# Ranking nanobody variants against demethylrebeccamycin-D-glucose O-methyltransferase

The target was demethylrebeccamycin-D-glucose O-methyltransferase: MSEGPYVHGYSPRESERLHDQADTLAELLHCDTRYDPGERVLEAGCGVGAQTIHLAANSPTARFTCIDINPLSLEQARRLAESRQLTNVQFRQASLFELPFDDASFDHVFVCFVLEHLADPLGALAELRRVLKPGGTLTVIEGDHGSAYFHPDSPHARAAIQTLIDLQATAGGDSLIGRRLYPLLRAAGFEQVHVRPREVYADASRPAWVEGFTRNTFTAMVAGVREAAIDAALLPAERFDQGLADLERTAGNNGTFCYTFFKAVAVR

The starting nanobody, numbered sequentially along its chain, was: QLQLVESGGGLVQAGGSLRLSCTASGGTRNAGWFRQGPGKEREFVAAIDTSEGSTYYADSVKGRFTISRDNAKNTLYLQMNSLKSEDTAVYYCAATGILRSLESVWGKGTRVTVSS

In silico complex, binder last:
Amino acid sequence: MSEGPYVHGYSPRESERLHDQADTLAELLHCDTRYDPGERVLEAGCGVGAQTIHLAANSPTARFTCIDINPLSLEQARRLAESRQLTNVQFRQASLFELPFDDASFDHVFVCFVLEHLADPLGALAELRRVLKPGGTLTVIEGDHGSAYFHPDSPHARAAIQTLIDLQATAGGDSLIGRRLYPLLRAAGFEQVHVRPREVYADASRPAWVEGFTRNTFTAMVAGVREAAIDAALLPAERFDQGLADLERTAGNNGTFCYTFFKAVAVR
Amino acid sequence: QLQLVESGGGLVQAGGSLRLSCTASGGTRNAGWFRQGPGKEREFVAAIDTSEGSTYYADSVKGRFTISRDNAKNTLYLQMNSLKSEDTAVYYCAATGILRSLESVWGKGTRVTVSS
Repeated sequence: MSEGPYVHGYSPRESERLHDQADTLAELLHCDTRYDPGERVLEAGCGVGAQTIHLAANSPTARFTCIDINPLSLEQARRLAESRQLTNVQFRQASLFELPFDDASFDHVFVCFVLEHLADPLGALAELRRVLKPGGTLTVIEGDHGSAYFHPDSPHARAAIQTLIDLQATAGGDSLIGRRLYPLLRAAGFEQVHVRPREVYADASRPAWVEGFTRNTFTAMVAGVREAAIDAALLPAERFDQGLADLERTAGNNGTFCYTFFKAVAVR
Repeated sequence: QLQLVESGGGLVQAGGSLRLSCTASGGTRNAGWFRQGPGKEREFVAAIDTSEGSTYYADSVKGRFTISRDNAKNTLYLQMNSLKSEDTAVYYCAATGILRSLESVWGKGTRVTVSS
């Protein structure tokens, strides 16, 4: 598309930037997730396929069954996988609490950014353990919104982040669940539980991280709960908006931002 | 609780056009349209996500249907042109809420009948 001197609109650079964000986080989280030829892998809670495309590309001879309860998300995931010419994925609508698979059907199970949304993560893990073969592996990746720290520091930014944490807790989830993965997986009956932090660090020397994570992932997520936070009387609008402005300063030339994901691998 | 209400369905001749609307009681992340024809399973029609310009269409409607939305009004639209008899279905709006939804929220549906 040709751009005139006074025309603003959608551009190829915007699409490329979004792909750069996904590639950066995918390297941090998925670079060491690989499966052997012919193995069957369940991706539980695949959403719009943001992780699926990396898993399938990293293990092109493994076979992925990707489930989500949200059929709107599944159709987007199918389109994404087709656009990337992935032939080793299948998508199916299913609930984590009543999986339509026999016991011991999968060599591996992968779960990313799902348990944080569940009121009963142990119930979901019990079903995932049931369909996993003995000796098979579970991989879980979850964030921890309480792990965010940044410069310039700001009590307003911390308060805005806290409204996100509180709202998710009120809705029955746990946006801090990453810190709990070790005891959670042990309580669910998994063995050889190994958890390591995967740390995001962003400053102006790493513009893909600043734009892709600080602005478009974390700050955008906090901004997305503005109306709910105000409606619930968790924070006045002007203080919430100051918190968002302060988060934007952490994305500036002299700002820094840190956040921790936790990656667990365990054995049935 | 997020609620979705569809409107705009009706009877139309083949080759004609209809515009469906779906009004949400709050903000949504992903939103889209599904349909269920007589004796058939519910099938995907079109979706739009929160990012700019990202729209998705079933092959059977690509080029004929256009999805759009007005975030200020929390309203999703489906413009259906060049309608065919096989487009006869109940059309459902579906959306994911902003805070937390592993599950889609569905409207009650609006009927579209395409006659020859």

Every binding outcome here came from scoring a predicted structure, and neither structures nor outcomes were measured.

## 1. T96D

The first candidate put aspartate in place of binder Thr96, which sat at the start of CDR3 and hydrogen-bonded to the target's loop residue Asn70. It scored below the starting design, which remained the parent sequence.

Asp96 hydrogen-bonded to both Asn70 and Ser73 of the target, and the pose shifted. The cost of stripping water from a carboxylate may have outweighed the added bond.

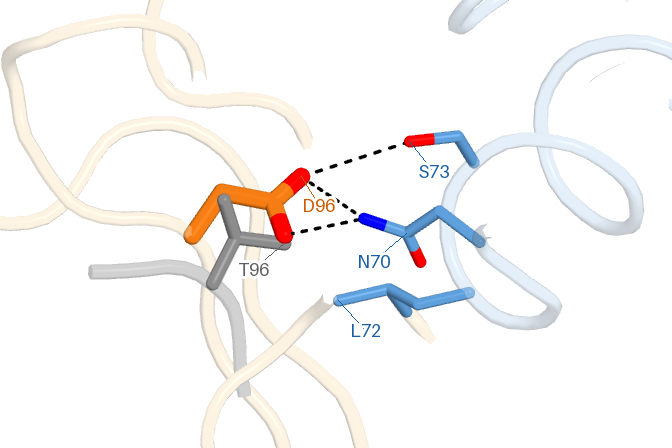
T96D beside target Asn70, Leu72 and Ser73, with the old side chain in gray, the new one in orange and target residues in blue. These views use one predicted model apiece and draw its polar contacts as dashes; the description keeps to bonds found in a majority of the models.

## 2. D49Y

Binder Asp49, in CDR2, only grazed target Gln76. Changing it to tyrosine made predicted binding weaker, and the mutation was dropped.

The candidate could not be placed reliably on the target. An aromatic ring may have been too bulky here, though there were no dependable contacts to confirm it.

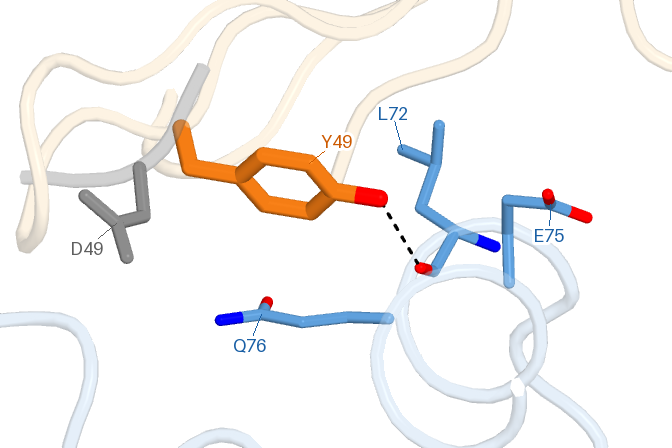
D49Y with target Leu72, Glu75 and Gln76.

## 3. A31M

In CDR1, methionine replaced binder Ala31, which lay at the edge of the target's helical Leu72. This candidate scored above the parent sequence and took its place.

Met31 made equally faint contact with Leu72, but the neighbouring binder residue Asn30 now rested against target Gln76. The benefit may therefore have been indirect, with the longer side chain adjusting how the loop sat.

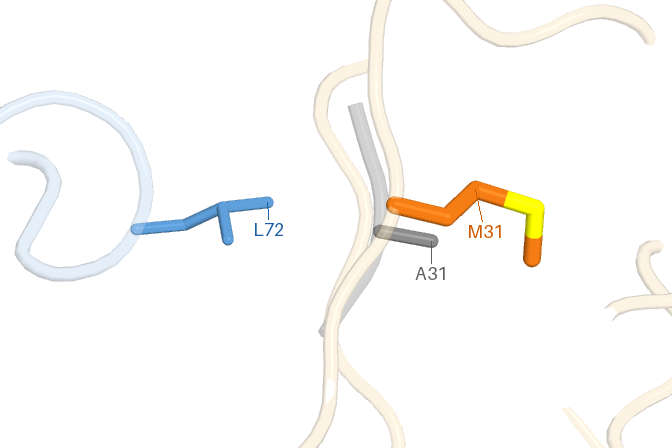
A31M next to target Leu72.

## 4. S101D

Binder Ser101, in CDR3, formed a hydrogen bond with target His117. With aspartate in this position, the candidate scored below the parent sequence.

Asp101 scarcely reached His117. Aspartate can pair with histidine when the geometry allows, but here the mutation apparently traded a hydrogen bond for a charge with no good partner.

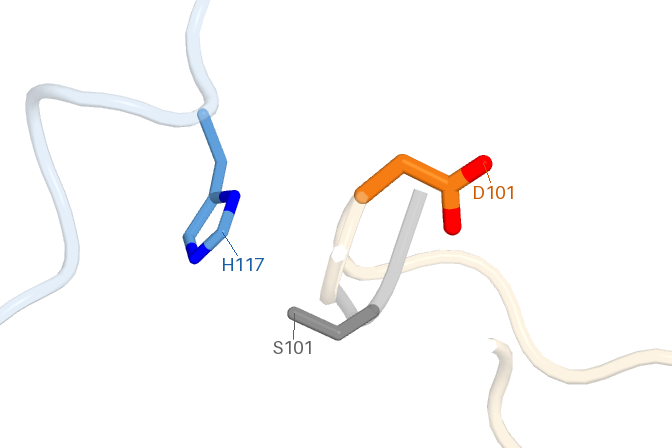
S101D next to target His117.

## 5. L102A

This mutation shortened binder Leu102, a CDR3 residue nestled against target His117 and Leu118, to alanine. Predicted binding was weaker, so leucine stayed.

Ala102 lost that packing and only brushed target Asp68, Ile69 and Asn70. A methyl group was probably too small to cover the surface that leucine had buried.

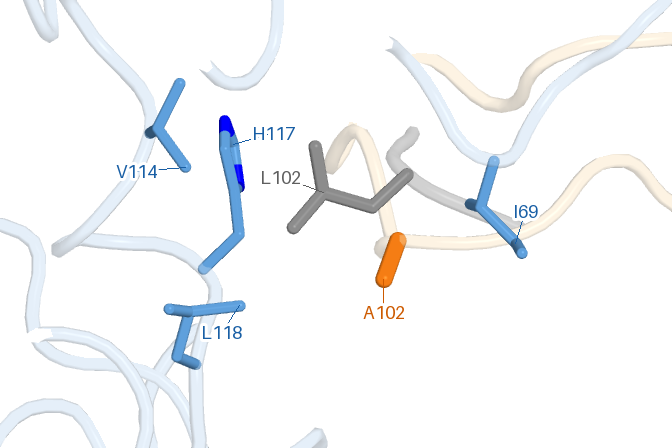
L102A with target Ile69, Val114, His117 and Leu118.

## 6. G32R

Arginine was substituted for binder Gly32, which lay where CDR1 joins the framework and made marginal contact with target Leu72. The candidate scored far below the parent sequence.

No trustworthy binding pose emerged. A plausible reading is that glycine, having no side chain, left space that could not hold a long, charged residue.

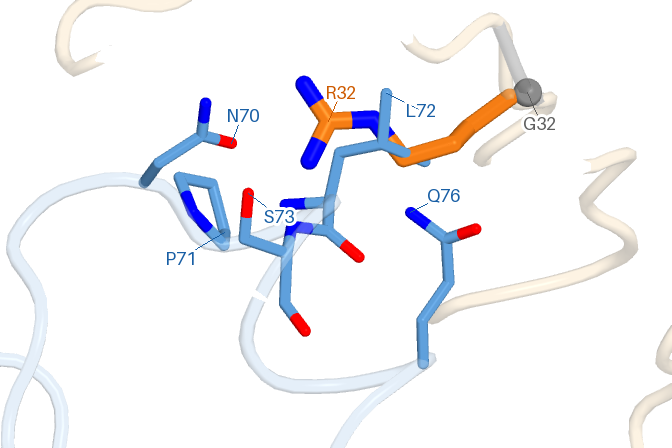
G32R laid onto the parent sequence's pose, with target Asn70, Pro71, Leu72, Ser73 and Gln76.

## 7. S101T

Threonine added a methyl group to binder Ser101, the hydrogen-bond partner of target His117, while preserving a hydroxyl. The result was weaker predicted binding, and serine was retained.

The pose shifted, and Thr101 lost the bond to His117 and only skimmed target Asn70. Binder Ser104 gained a hydrogen bond to Asn70, while binder Ala47 came away from target Gln76. Branching close to the backbone may have forced the loop to settle differently.

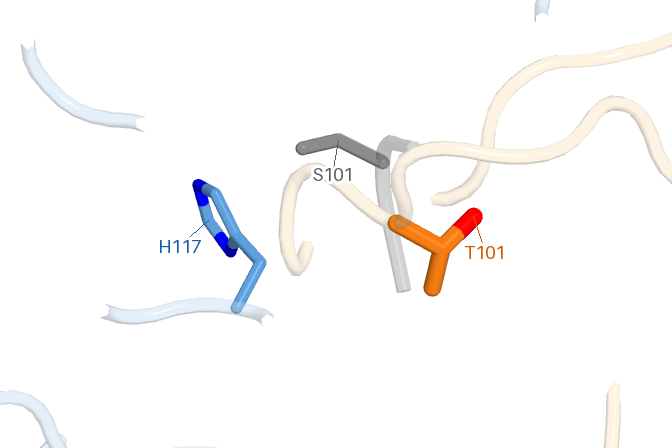
S101T beside target His117.

## 8. D49Q

Binder Asp49, still in slight contact with target Gln76, became glutamine. Predicted binding was far stronger, and this candidate, carrying both A31M and D49Q, became the parent sequence.

Gln49 lightly touched Gln76 and the target's loop residue Val48. Such faint contacts did not explain so large a gain. Removing a negative charge near a nonpolar residue, while keeping a flexible polar side chain, may have contributed.

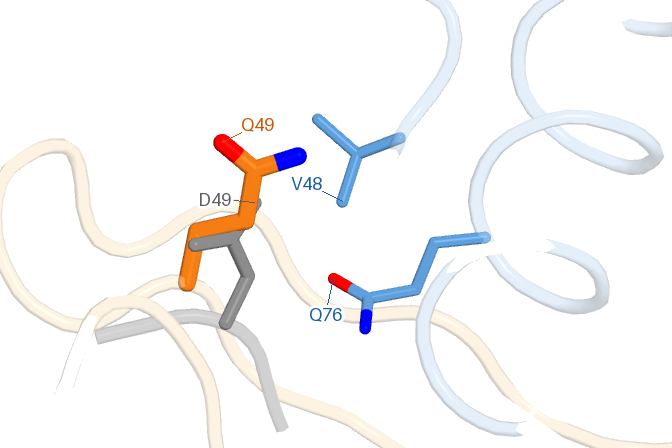
D49Q with target Val48 and Gln76.

## 9. N30L

Binder Asn30, in CDR1, lay against target Leu72 and Gln76 and hydrogen-bonded to Ser73 on the same helix. A candidate with the similarly sized but nonpolar leucine scored far below the parent sequence.

Leu30 kept the packing but could not form the hydrogen bond. Binder Phe34, Phe44 and Ala47 also lost contact with target Glu75, Arg79 and Gln76, respectively. New contacts from binder Arg100 to target His117, and from binder Ser104 to target Asn70, did not compensate. The asparagine amide probably helped seat the nanobody along the helix.

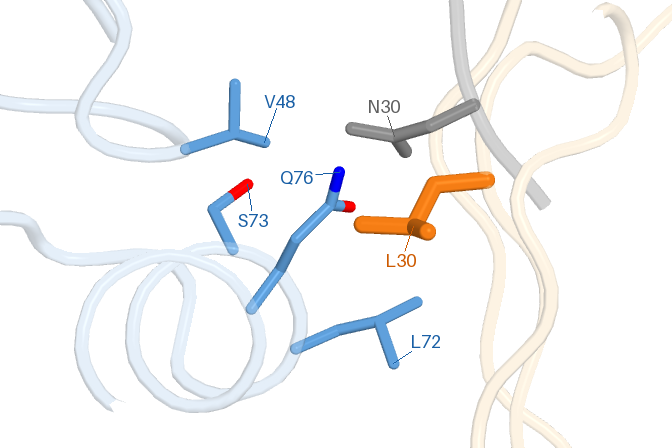
N30L with target Val48, Leu72, Ser73 and Gln76.

## 10. M31I

Isoleucine replaced binder Met31, which had only a glancing contact with target Leu72. Predicted binding became far weaker, and methionine was kept.

Ile31 touched Leu72 just as lightly, and binder Ser104 gained a hydrogen bond to target Asn70, so the contacts did not account for the loss. A stiffer, branched side chain may have fitted CDR1 poorly.

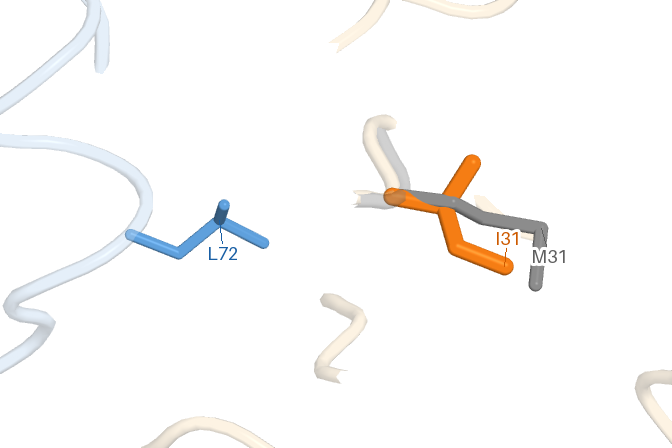
M31I beside target Leu72.

## 11. N30Y

Tyrosine was tried in place of binder Asn30, which engaged target Leu72, Ser73 and Gln76. The parent sequence scored far above this candidate and was left unchanged.

The prediction did not settle on a credible pose. The large ring probably could not fit against the helix while reproducing the short amide's hydrogen bond to Ser73.

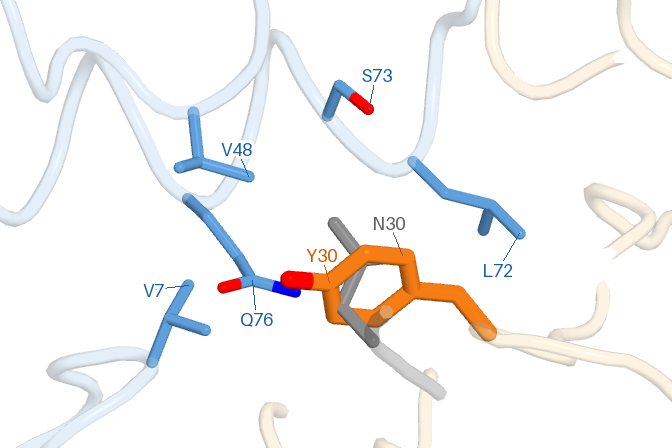
N30Y with target Val7, Val48, Leu72, Ser73 and Gln76.

## 12. M31L

Binder Met31, on the fringe of target Leu72, was exchanged for leucine, a common substitute for methionine. The candidate scored far below the parent sequence.

Leu31 also grazed Leu72, and binder Leu102 gained packing against target Val114, which again left the loss unexplained. Since methionine had outranked alanine, isoleucine and leucine, its long, unbranched shape seemed to matter more than hydrophobicity alone.

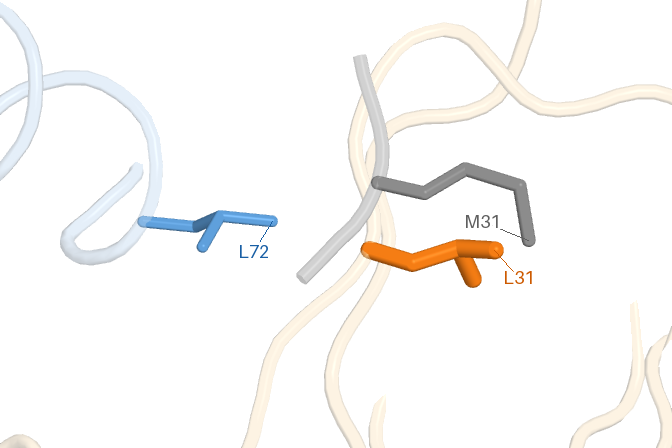
M31L next to target Leu72.

## 13. N30G

Mutation to glycine removed the side chain of binder Asn30, which packed against target Leu72 and Gln76 and bonded to Ser73. Predicted binding was far weaker, so asparagine remained.

Gly30 kept only a trace of contact with Leu72. Binder Tyr57 lost its backbone hydrogen bond to target Arg79, although binder Ser104 gained a bond to target Asn70. Together with the leucine and tyrosine results, this suggested that the position needed both the size and the polarity of asparagine.

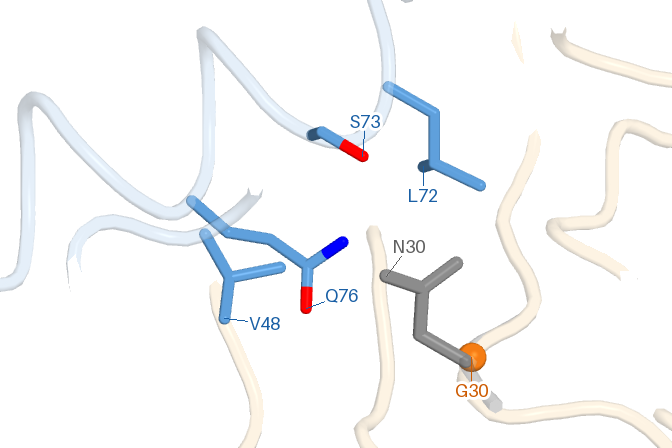
N30G with target Val48, Leu72, Ser73 and Gln76.

## 14. S101P

Proline replaced binder Ser101, the CDR3 residue hydrogen-bonded to target His117. The candidate scored above the parent sequence, and S101P was carried forward alongside A31M and D49Q.

Pro101 packed against His117 and made a backbone hydrogen bond to target Asn70, while binder Ile98 gained contact with target Val225. Proline restricts backbone motion and may have held CDR3 in a suitable shape. Unlike aspartate or threonine, it supplied close packing in exchange for the bond to His117.

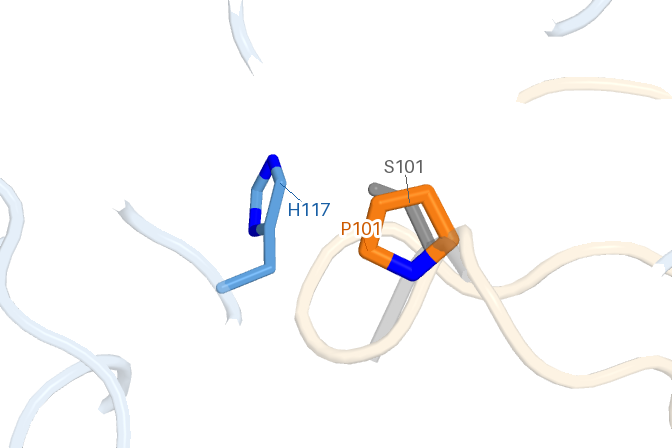
S101P beside target His117.

## 15. Y56L

Binder Tyr56, just after CDR2, stretched across Gln76, Arg79 and Leu80 on the target helix. Replacing it with leucine gave far weaker predicted binding, and the mutation was discarded.

Leu56 still met Gln76 and Arg79 but no longer reached Leu80. Binder Asn30 also lost its bond to target Ser73, and binder Phe34 and Gln49 lost their packing against target Glu75 and Val48, respectively. The broad aromatic ring likely supported the fit of the surrounding interface.

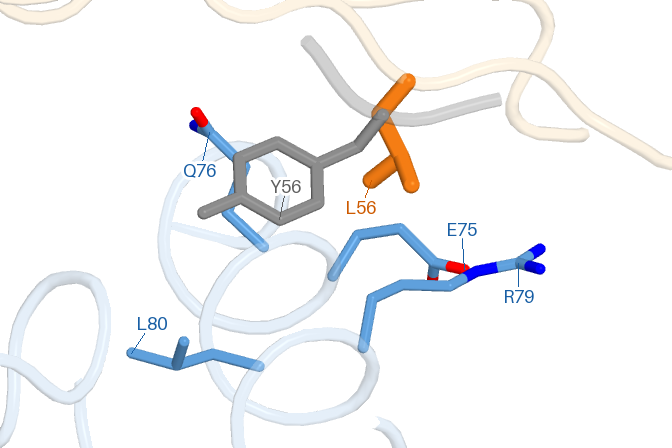
Y56L with target Glu75, Gln76, Arg79 and Leu80.

## 16. Q49I

Binder Gln49, which in the current parent sequence packed against target Val48, was changed to isoleucine. This candidate scored far below the parent sequence.

Ile49 also packed against Val48, but the pose moved. Binder Asn30 gained a hydrogen bond to target Gln76, and binder Phe34 parted from target Glu75. Matching valine with another hydrophobic residue was not enough, perhaps because the site also called for glutamine's flexibility or polar tip.

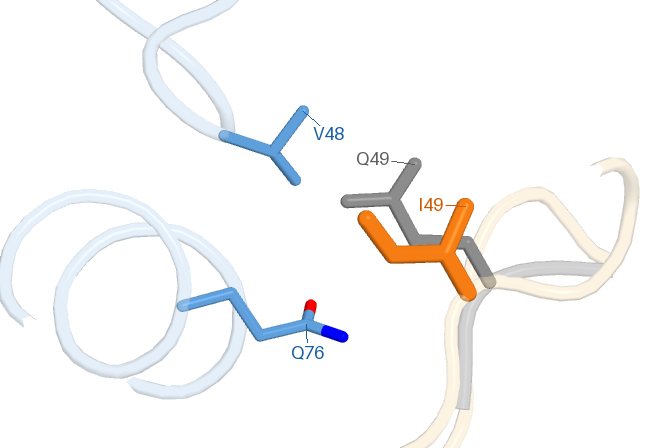
Q49I with target Val48 and Gln76.

## What the predictions favor for this target

The best design was candidate 14, which combined A31M, D49Q and S101P and scored far above the starting nanobody, with a confidently predicted interface.

Its sequence was: QLQLVESGGGLVQAGGSLRLSCTASGGTRNMGWFRQGPGKEREFVAAIQTSEGSTYYADSVKGRFTISRDNAKNTLYLQMNSLKSEDTAVYYCAATGILRPLESVWGKGTRVTVSS

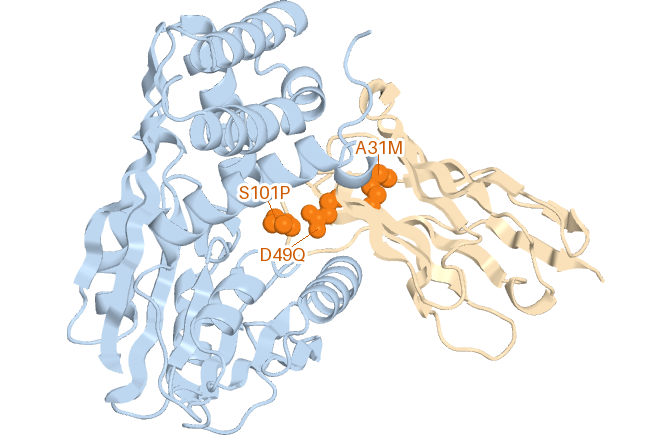
The final complex, with the target in pale blue, the binder in pale orange and the side chains that differ from the start as orange spheres.

The predictions favored a binder that covered the target helix from Leu72 to Leu80. Binder Asn30 supplied a compact amide for target Ser73, and Tyr56 a broad ring for Gln76, Arg79 and Leu80. Binder Phe34, Phe44, Ala47 and the backbone of Tyr57 completed this face, although they were never varied. Nearby, the preferred side chains were unbranched and uncharged: methionine at binder position 31 and glutamine at 49.

CDR3 carried the rest of the interface. The predictions favored binder Thr96 for a neutral hydrogen bond to target Asn70, rigid Pro101 against His117, and a full-sized hydrophobic Leu102 against His117 and Leu118. Among the untested binder residues, Ile98 and Leu99 covered a largely nonpolar patch around target Leu167, Gly224 and Val225, Arg100 rested on target Ala171, and Glu103 made a backbone hydrogen bond with Asn70.

The predictions disfavored aspartate at binder positions 49, 96 and 101, branched replacements at 31, 49 and 101, tyrosine at 49 and arginine at 32. Every tested replacement of Asn30 scored lower, as did smaller side chains at 56 and 102. Several lower-scoring candidates gained a hydrogen bond, so an added bond alone was a poor guide to stronger predicted binding.